Shaping a minibinder against an Acidihalobacter globin

Our target is a globin from Acidihalobacter, possibly one domain of a longer protein. The site combines largely hydrophobic helical surfaces with a loop rich in arginine and tyrosine.

Here is the target: MRITAERIGLQAIRAIVHDFYANVRRDPVLGPRFETIIQDWPAHEAKLTHFWWGALGGPVYARYRYRVVDTHQLIDVESHEIERWLALFTDCLRARLPASEADEWLGRAHAMGGSLTQAVGCR

And here is the starting binder, 63 residues long: DEIFENEEFLANMTPEQMEEFLNYLADLLMKGEFKKVNRLLSKAPGKFKSQKEVFFYILFFAQ

Every structure and every change in binding here comes from computation, and none from laboratory measurement.

At the start, the binder's second helix runs along the target loop from Arg65 to Val68, while its fourth helix lies against target Phe51, Trp52, Trp85 and Met112. Each mutant is made from the best design so far, which we call the baseline.

When Leu29Glu/Tyr57Gln is applied, contact with the target should weaken. Binder Glu29 rests on target Met112, which the leucine only grazed, and binder Gln57 keeps the tyrosine's contact with target Leu74. Both put polar groups against greasy partners, which may explain the loss.

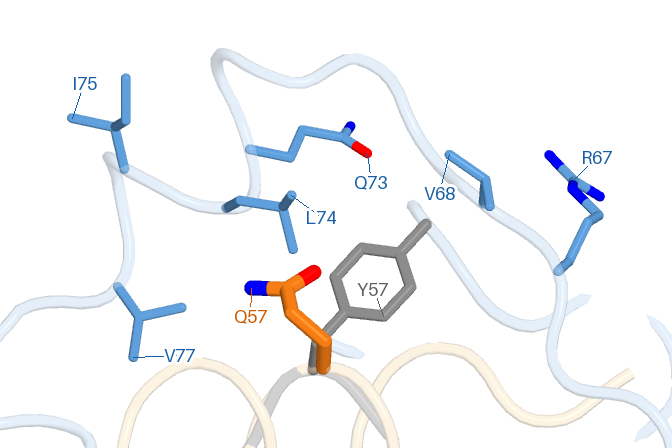
Tyr57Gln is shown with the old side chain in gray, the new one in orange, and target residues including Val68 and Leu74 in blue. Only one of the repeated predictions is pictured each time, with dashes for its possible hydrogen bonds; the text counts only contacts that most of the models share.

For Phe56Leu/Ile58Gln, the predicted result is a large loss of binding relative to the baseline. Binder Phe56 lies against target Ile82, Trp85 and Gly113, whereas leucine finds no lasting partner. Glutamine at binder position 58 gives up target Phe51 and Tyr66, and the whole binder shifts. Hydrophobic packing at one or both positions probably holds it in place.

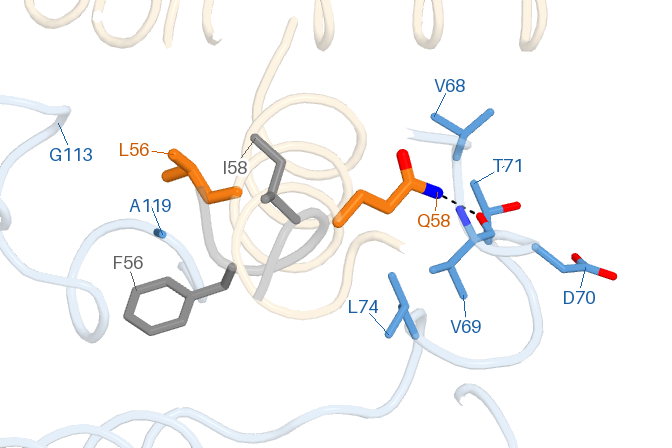
Phe56Leu/Ile58Gln is shown with target Val68, Val69, Leu74 and Gly113.

With Met18Arg/Ala26Val, the binder is predicted to hold the target more firmly. Binder Val26 keeps the alanine's contact with target Tyr66 and also reaches Phe51, plausibly filling a gap between the rings. Binder Arg18 just brushes target Val68, where methionine had no stable contact, and a salt bridge appears between binder Glu20 and target Arg65. Either mutation could contribute, and both enter the baseline.

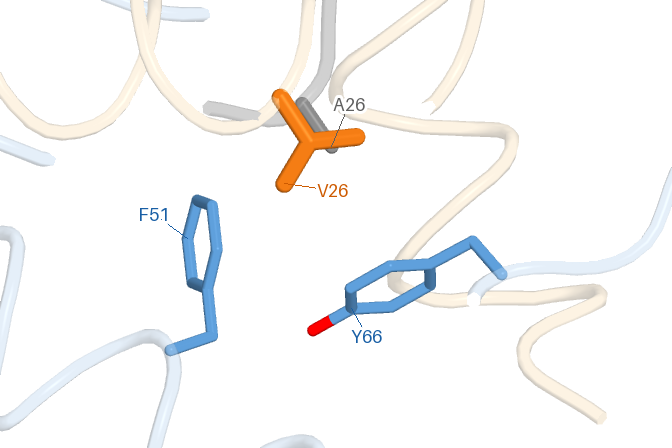
Ala26Val is shown with target Phe51 and Tyr66.

For Leu22Phe/Met30Arg/Gln51His/Phe55Leu, predicted binding is lower. Binder positions 22 and 30 keep their partners, and His51 hydrogen-bonds to the backbone of target Met112. But binder Leu55 loses the phenylalanine's reach to target Trp52, Trp85 and Gly113. The missing ring is a reasonable suspect among the four changes.

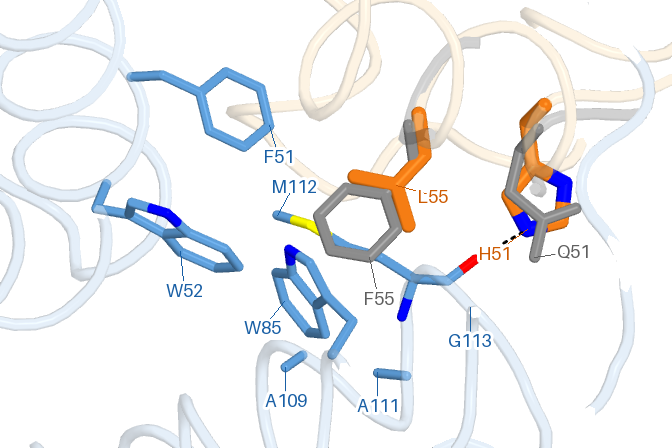
Gln51His/Phe55Leu is shown with target Phe51, Trp52, Trp85 and Met112.

When we apply Glu19Pro/Leu59Phe, binding should weaken sharply. Binder Pro19 loses the glutamate's contact with target Arg67 and its hydrogen bond to the Val68 backbone. Binder Phe59 adds contacts with target Leu48, Phe51 and Trp52, yet loses a backbone hydrogen bond to target His44. Proline may disturb its helix, or the larger ring may crowd the site.

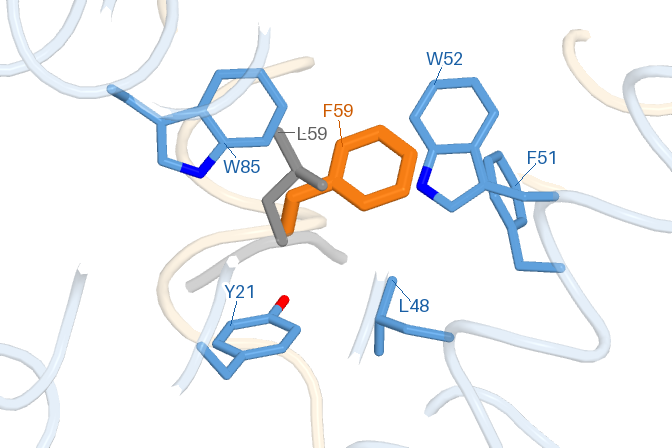
Leu59Phe is shown with target Tyr21, Leu48, Phe51, Trp52 and Trp85.

Turning to Glu20Asp/Phe61Leu, we find computed binding about level with the baseline, which stays as it is. Binder Asp20 preserves the salt bridge to target Arg65, and binder Leu61 still meets target Ile37 and Leu74. Keeping the charge at one position and the hydrophobic character at the other seems sufficient.

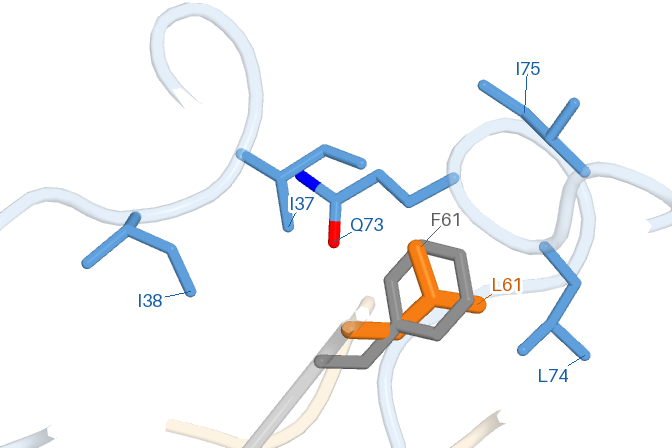
Phe61Leu is shown with target Ile37, Ile38 and Leu74.

With Phe34Tyr/Ala62Glu, the binder is expected to hold on about as firmly as before, and neither change is kept. Binder Tyr34 sits on target Ala111 and Met112, as phenylalanine did. Binder Glu62 adds a salt bridge to target Lys47 and a hydrogen bond to the Arg67 backbone, but binder Leu29 leaves target Phe51 and Met112. These gains and losses may cancel.

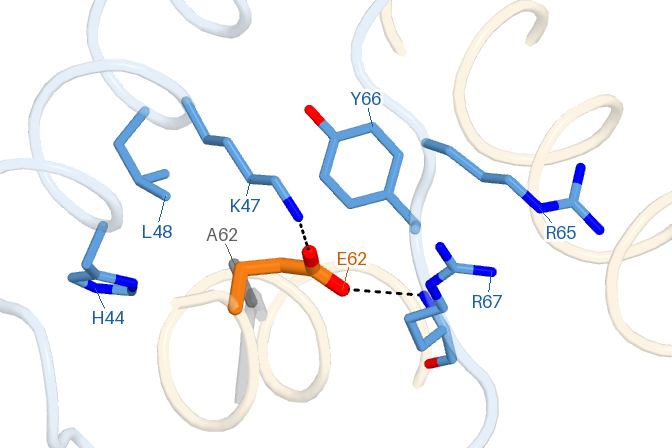
Ala62Glu is shown with target His44, Lys47, Tyr66 and Arg67.

For Glu19Leu/Phe55Ala/Phe60Thr/Ala62Trp, modelled binding is far lower. The binder cannot be placed reliably, so we have only the old contacts to reason from. The mutations remove the glutamate at the target loop, the ring against target Trp52 and Trp85, and the ring against target Phe34 and Val77, while adding bulk where alanine met target Tyr66. Any of these could hurt.

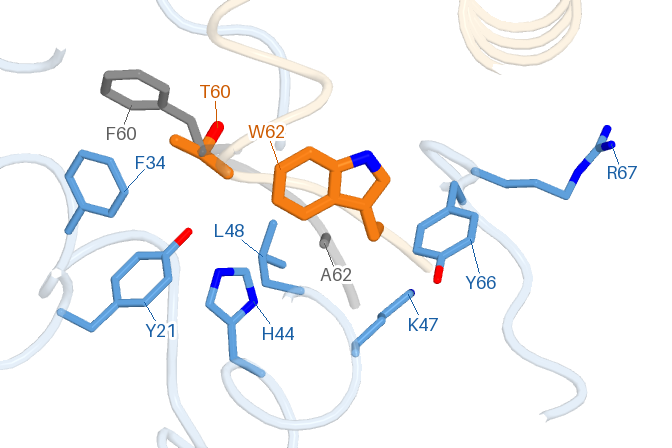
Phe60Thr/Ala62Trp is shown with target Phe34, His44 and Tyr66.

Once Phe34Tyr/Asn38Asp is applied, contact with the target should strengthen, and this mutant becomes the baseline. The local contacts don't explain it: binder position 34 stays on target Ala111 and Met112, and position 38 has no lasting partner before or after. Elsewhere, binder Lys47 and Lys52 gain hydrogen bonds to the target backbone at Val69 and Gly114, so the effect may be indirect.

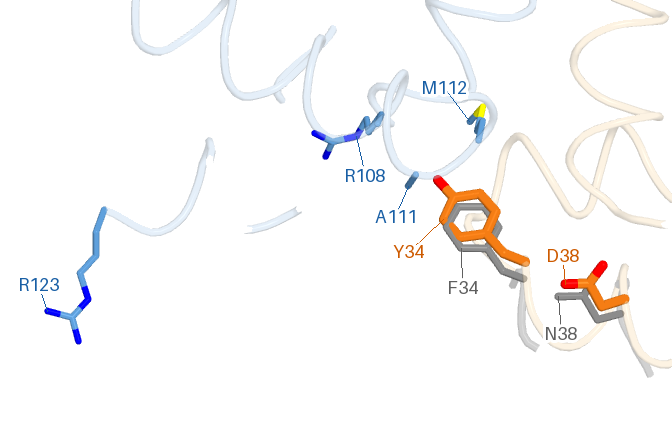
Phe34Tyr/Asn38Asp is shown with target Arg108, Ala111, Met112 and Arg123.

Examining Arg18Ala/Phe48Pro/Glu53Gly/Phe61Asp, we find a large predicted loss of binding. Little changes at binder position 18, but 48 and 53 both let go of target Ile75. Binder Asp61 abandons target Phe34, Ile37 and Leu74, and the binder moves. A carboxylate is probably a poor match for that oily patch, and glycine may also loosen the fourth helix.

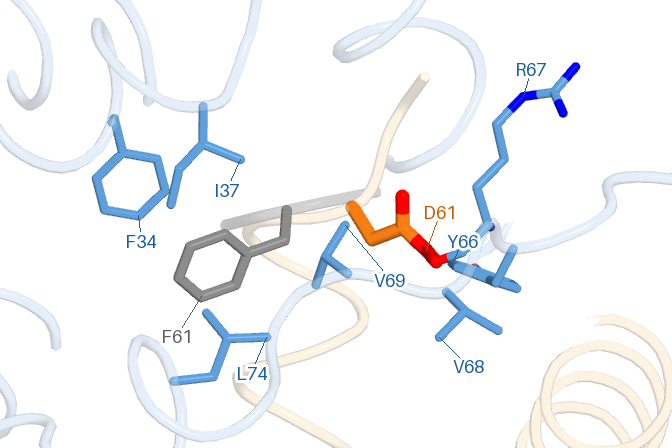
Phe61Asp is shown with target Phe34, Ile37, Tyr66 and Leu74.

With Phe55Asn/Phe56Ile, the binder is predicted to hold the target much less firmly. Binder Asn55 hydrogen-bonds to the backbone of target Met112 but loses Phe51, Trp52 and Trp85. Binder Ile56 keeps target Val77 and Ile82 and adds Leu74, but it too loses Trp85. A new hydrogen bond apparently cannot replace this aromatic packing.

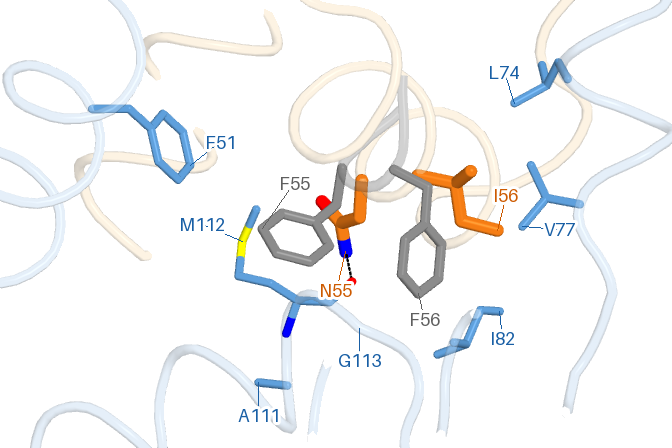
Phe55Asn/Phe56Ile is shown with target Phe51, Val77, Ile82 and Met112.

For Val26Met/Phe60Ile, computed binding is much lower. Binder Met26 touches target Phe51 and Tyr66, as valine did, though its longer chain may fit less comfortably. Binder Ile60 keeps target Phe34 but trades Phe20 and Val24 for Ile37. A branched side chain may fill this space less well than a flat ring, but we cannot separate the two effects.

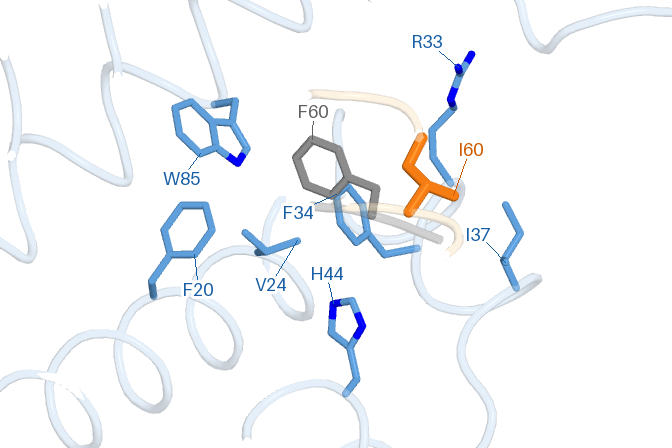
Phe60Ile is shown with target Phe20, Val24, Phe34 and Ile37.

When Asn6Asp/Val26Thr/Gln51Ala/Lys52Ser is applied, binding should weaken greatly. Binder position 6 stays off the interface, while Thr26 brings a hydroxyl against target Phe51 and Tyr66, possibly at a cost. Binder Ala51 loses hydrogen bonds to the target backbone at Ala111 and Met112, and Ser52 bonds to target Met112 where lysine bonded to Gly114. No single mutation can be blamed.

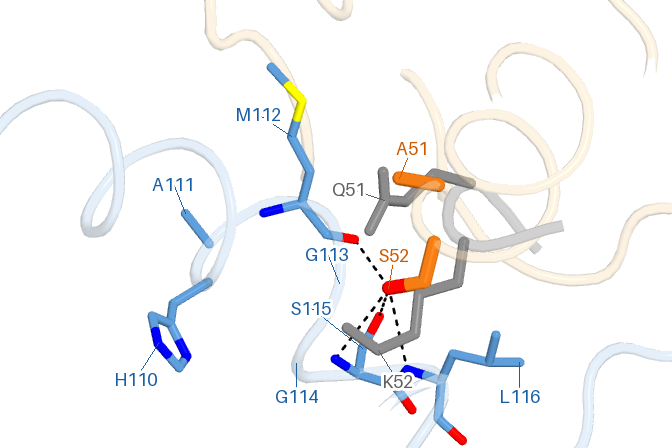
Gln51Ala/Lys52Ser is shown with target Ala111, Met112, Gly114 and Leu116.

For Asn23Ser/Phe61Leu, the modelled result is binding far below the baseline. Binder Ser23 keeps the hydrogen bond to the backbone of target Tyr66 but loses the asparagine's packing against Arg65 and Tyr66. Binder Leu61 exchanges target Phe34 for Gln73. Because Phe61Leu was tolerated earlier, suspicion falls on the serine, although the baseline has changed since then.

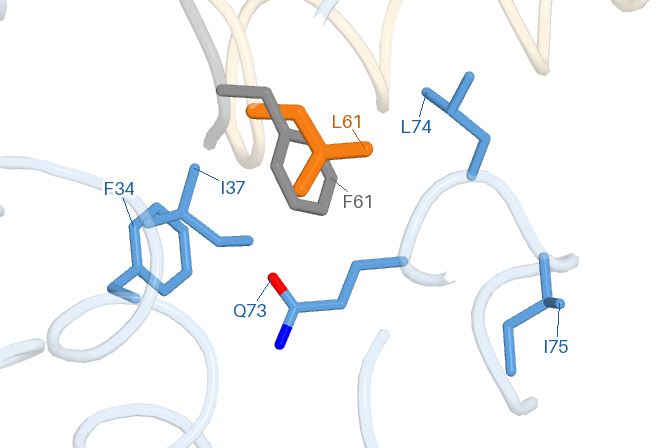
Phe61Leu is shown with target Phe34, Ile37, Gln73 and Leu74.

With Tyr34Leu/Lys35Glu/Gln51Ala/Leu59Ala, the binder is expected to hold the target more firmly, and all four mutations join the baseline. Binder Leu34 still covers target Ala111 and Met112, position 35 remains without a partner, and Ala51 gives up the glutamine's hydrogen bonds. Binder Ala59 loses target Phe20 but keeps Trp85, and its backbone still bonds to target Tyr21 and His44. Meanwhile, binder Met30 gains target His50, and binder Lys52 settles against target Ile82 and Gly113. Smaller side chains may let the helices seat better, though the credit belongs to the group.

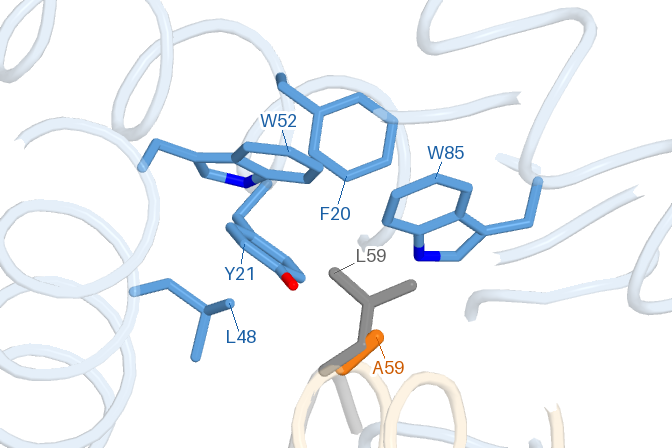
Leu59Ala is shown with target Phe20, Tyr21 and Trp85.

For Glu19Tyr/Lys52Leu, predicted binding is far lower. Binder Tyr19 hydrogen-bonds to target Arg65 but forfeits the salt bridge to Arg67 and the bond to the Val68 backbone. Binder Leu52 moves from target Ile82 and Gly113 to Met112, Ser115 and Leu116. Losing an acid beside a positively charged loop plausibly contributes.

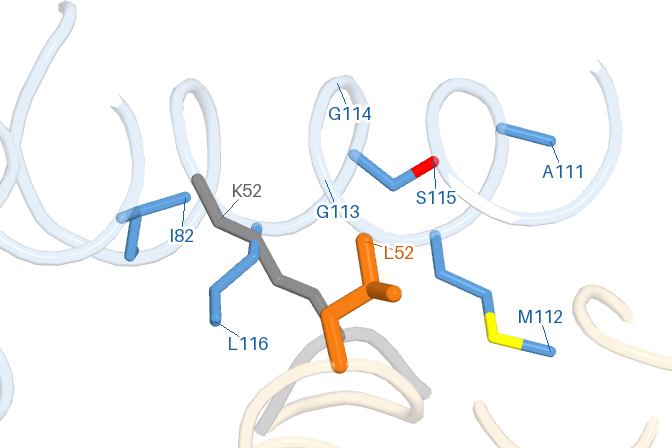
Lys52Leu is shown with target Ile82, Met112, Ser115 and Leu116.

When we apply Met30Glu/Leu34Ile, contact with the target should weaken considerably. Binder Met30 spans target His50, Phe51 and Gly54, while glutamate keeps only Phe51. Binder Ile34 retains target Ala111 and Met112. A charge against an aromatic surface seems the likelier problem, though isoleucine is also less favorable than leucine in a helix.

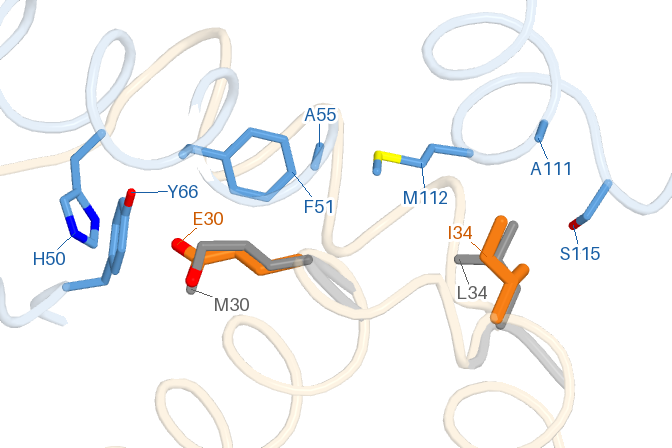
Met30Glu/Leu34Ile is shown with target His50, Phe51, Ala111 and Met112.

Examining Lys52Met/Ala62Met, we find a large loss in computed binding. Binder Met52 keeps the lysine's partners and adds target Trp85, Ala109 and Met112. But binder Met62 loses the alanine's backbone hydrogen bond to target His44, and binder Leu22 comes away from target Tyr66 and Val68. Extra contact in one place may be disturbing the fit in another.

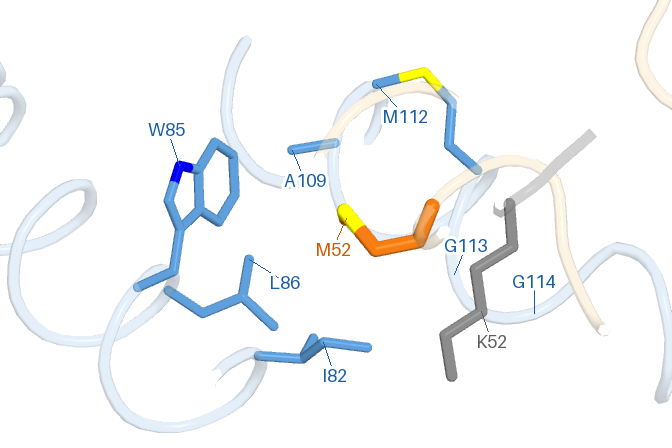
Lys52Met is shown with target Ile82, Trp85, Ala109 and Met112.

The best design overall therefore carries Met18Arg/Ala26Val/Phe34Leu/Lys35Glu/Asn38Asp/Gln51Ala/Leu59Ala. It is predicted to bind far better than the starting binder, and its interface is modelled with confidence.

Here is its sequence: DEIFENEEFLANMTPEQREEFLNYLVDLLMKGELEKVDRLLSKAPGKFKSAKEVFFYIAFFAQ

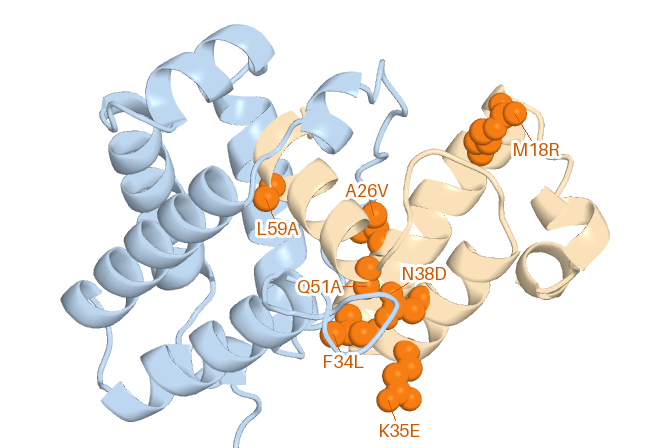
The whole final complex is shown with the target in pale blue, the binder in pale orange, and side chains that differ from the start as orange spheres.

So what does this target want? Since the mutations come in groups, the preference at each position is an inference. The predictions favor an aromatic core on the binder's fourth helix: Phe55 against target Phe51, Trp52 and Trp85, Phe56 against target Ile82 and Trp85, and Phe60 against target Phe34 and Val77. Around that core, they favor hydrophobic binder residues, with valine at 26, methionine at 30, isoleucine at 58, and phenylalanine or perhaps leucine at 61. Position 34 accepts leucine or a ring. Alanine is enough at binder positions 59 and 62, where the backbone makes the hydrogen bonds, although glutamate also seems tolerated at 62.

Along the target's loop, the predictions favor polar partners, with acids at binder positions 19 and 20 facing target Arg67 and Arg65, and binder Asn23 bonding to the backbone of target Tyr66. They also favor keeping binder Lys52 beside target Ile82 and Gly113. They argue against shrinking the core rings, putting polar or charged groups on the hydrophobic patches, placing proline or glycine in the contacting helices, and adding bulk that costs a hydrogen bond to target His44.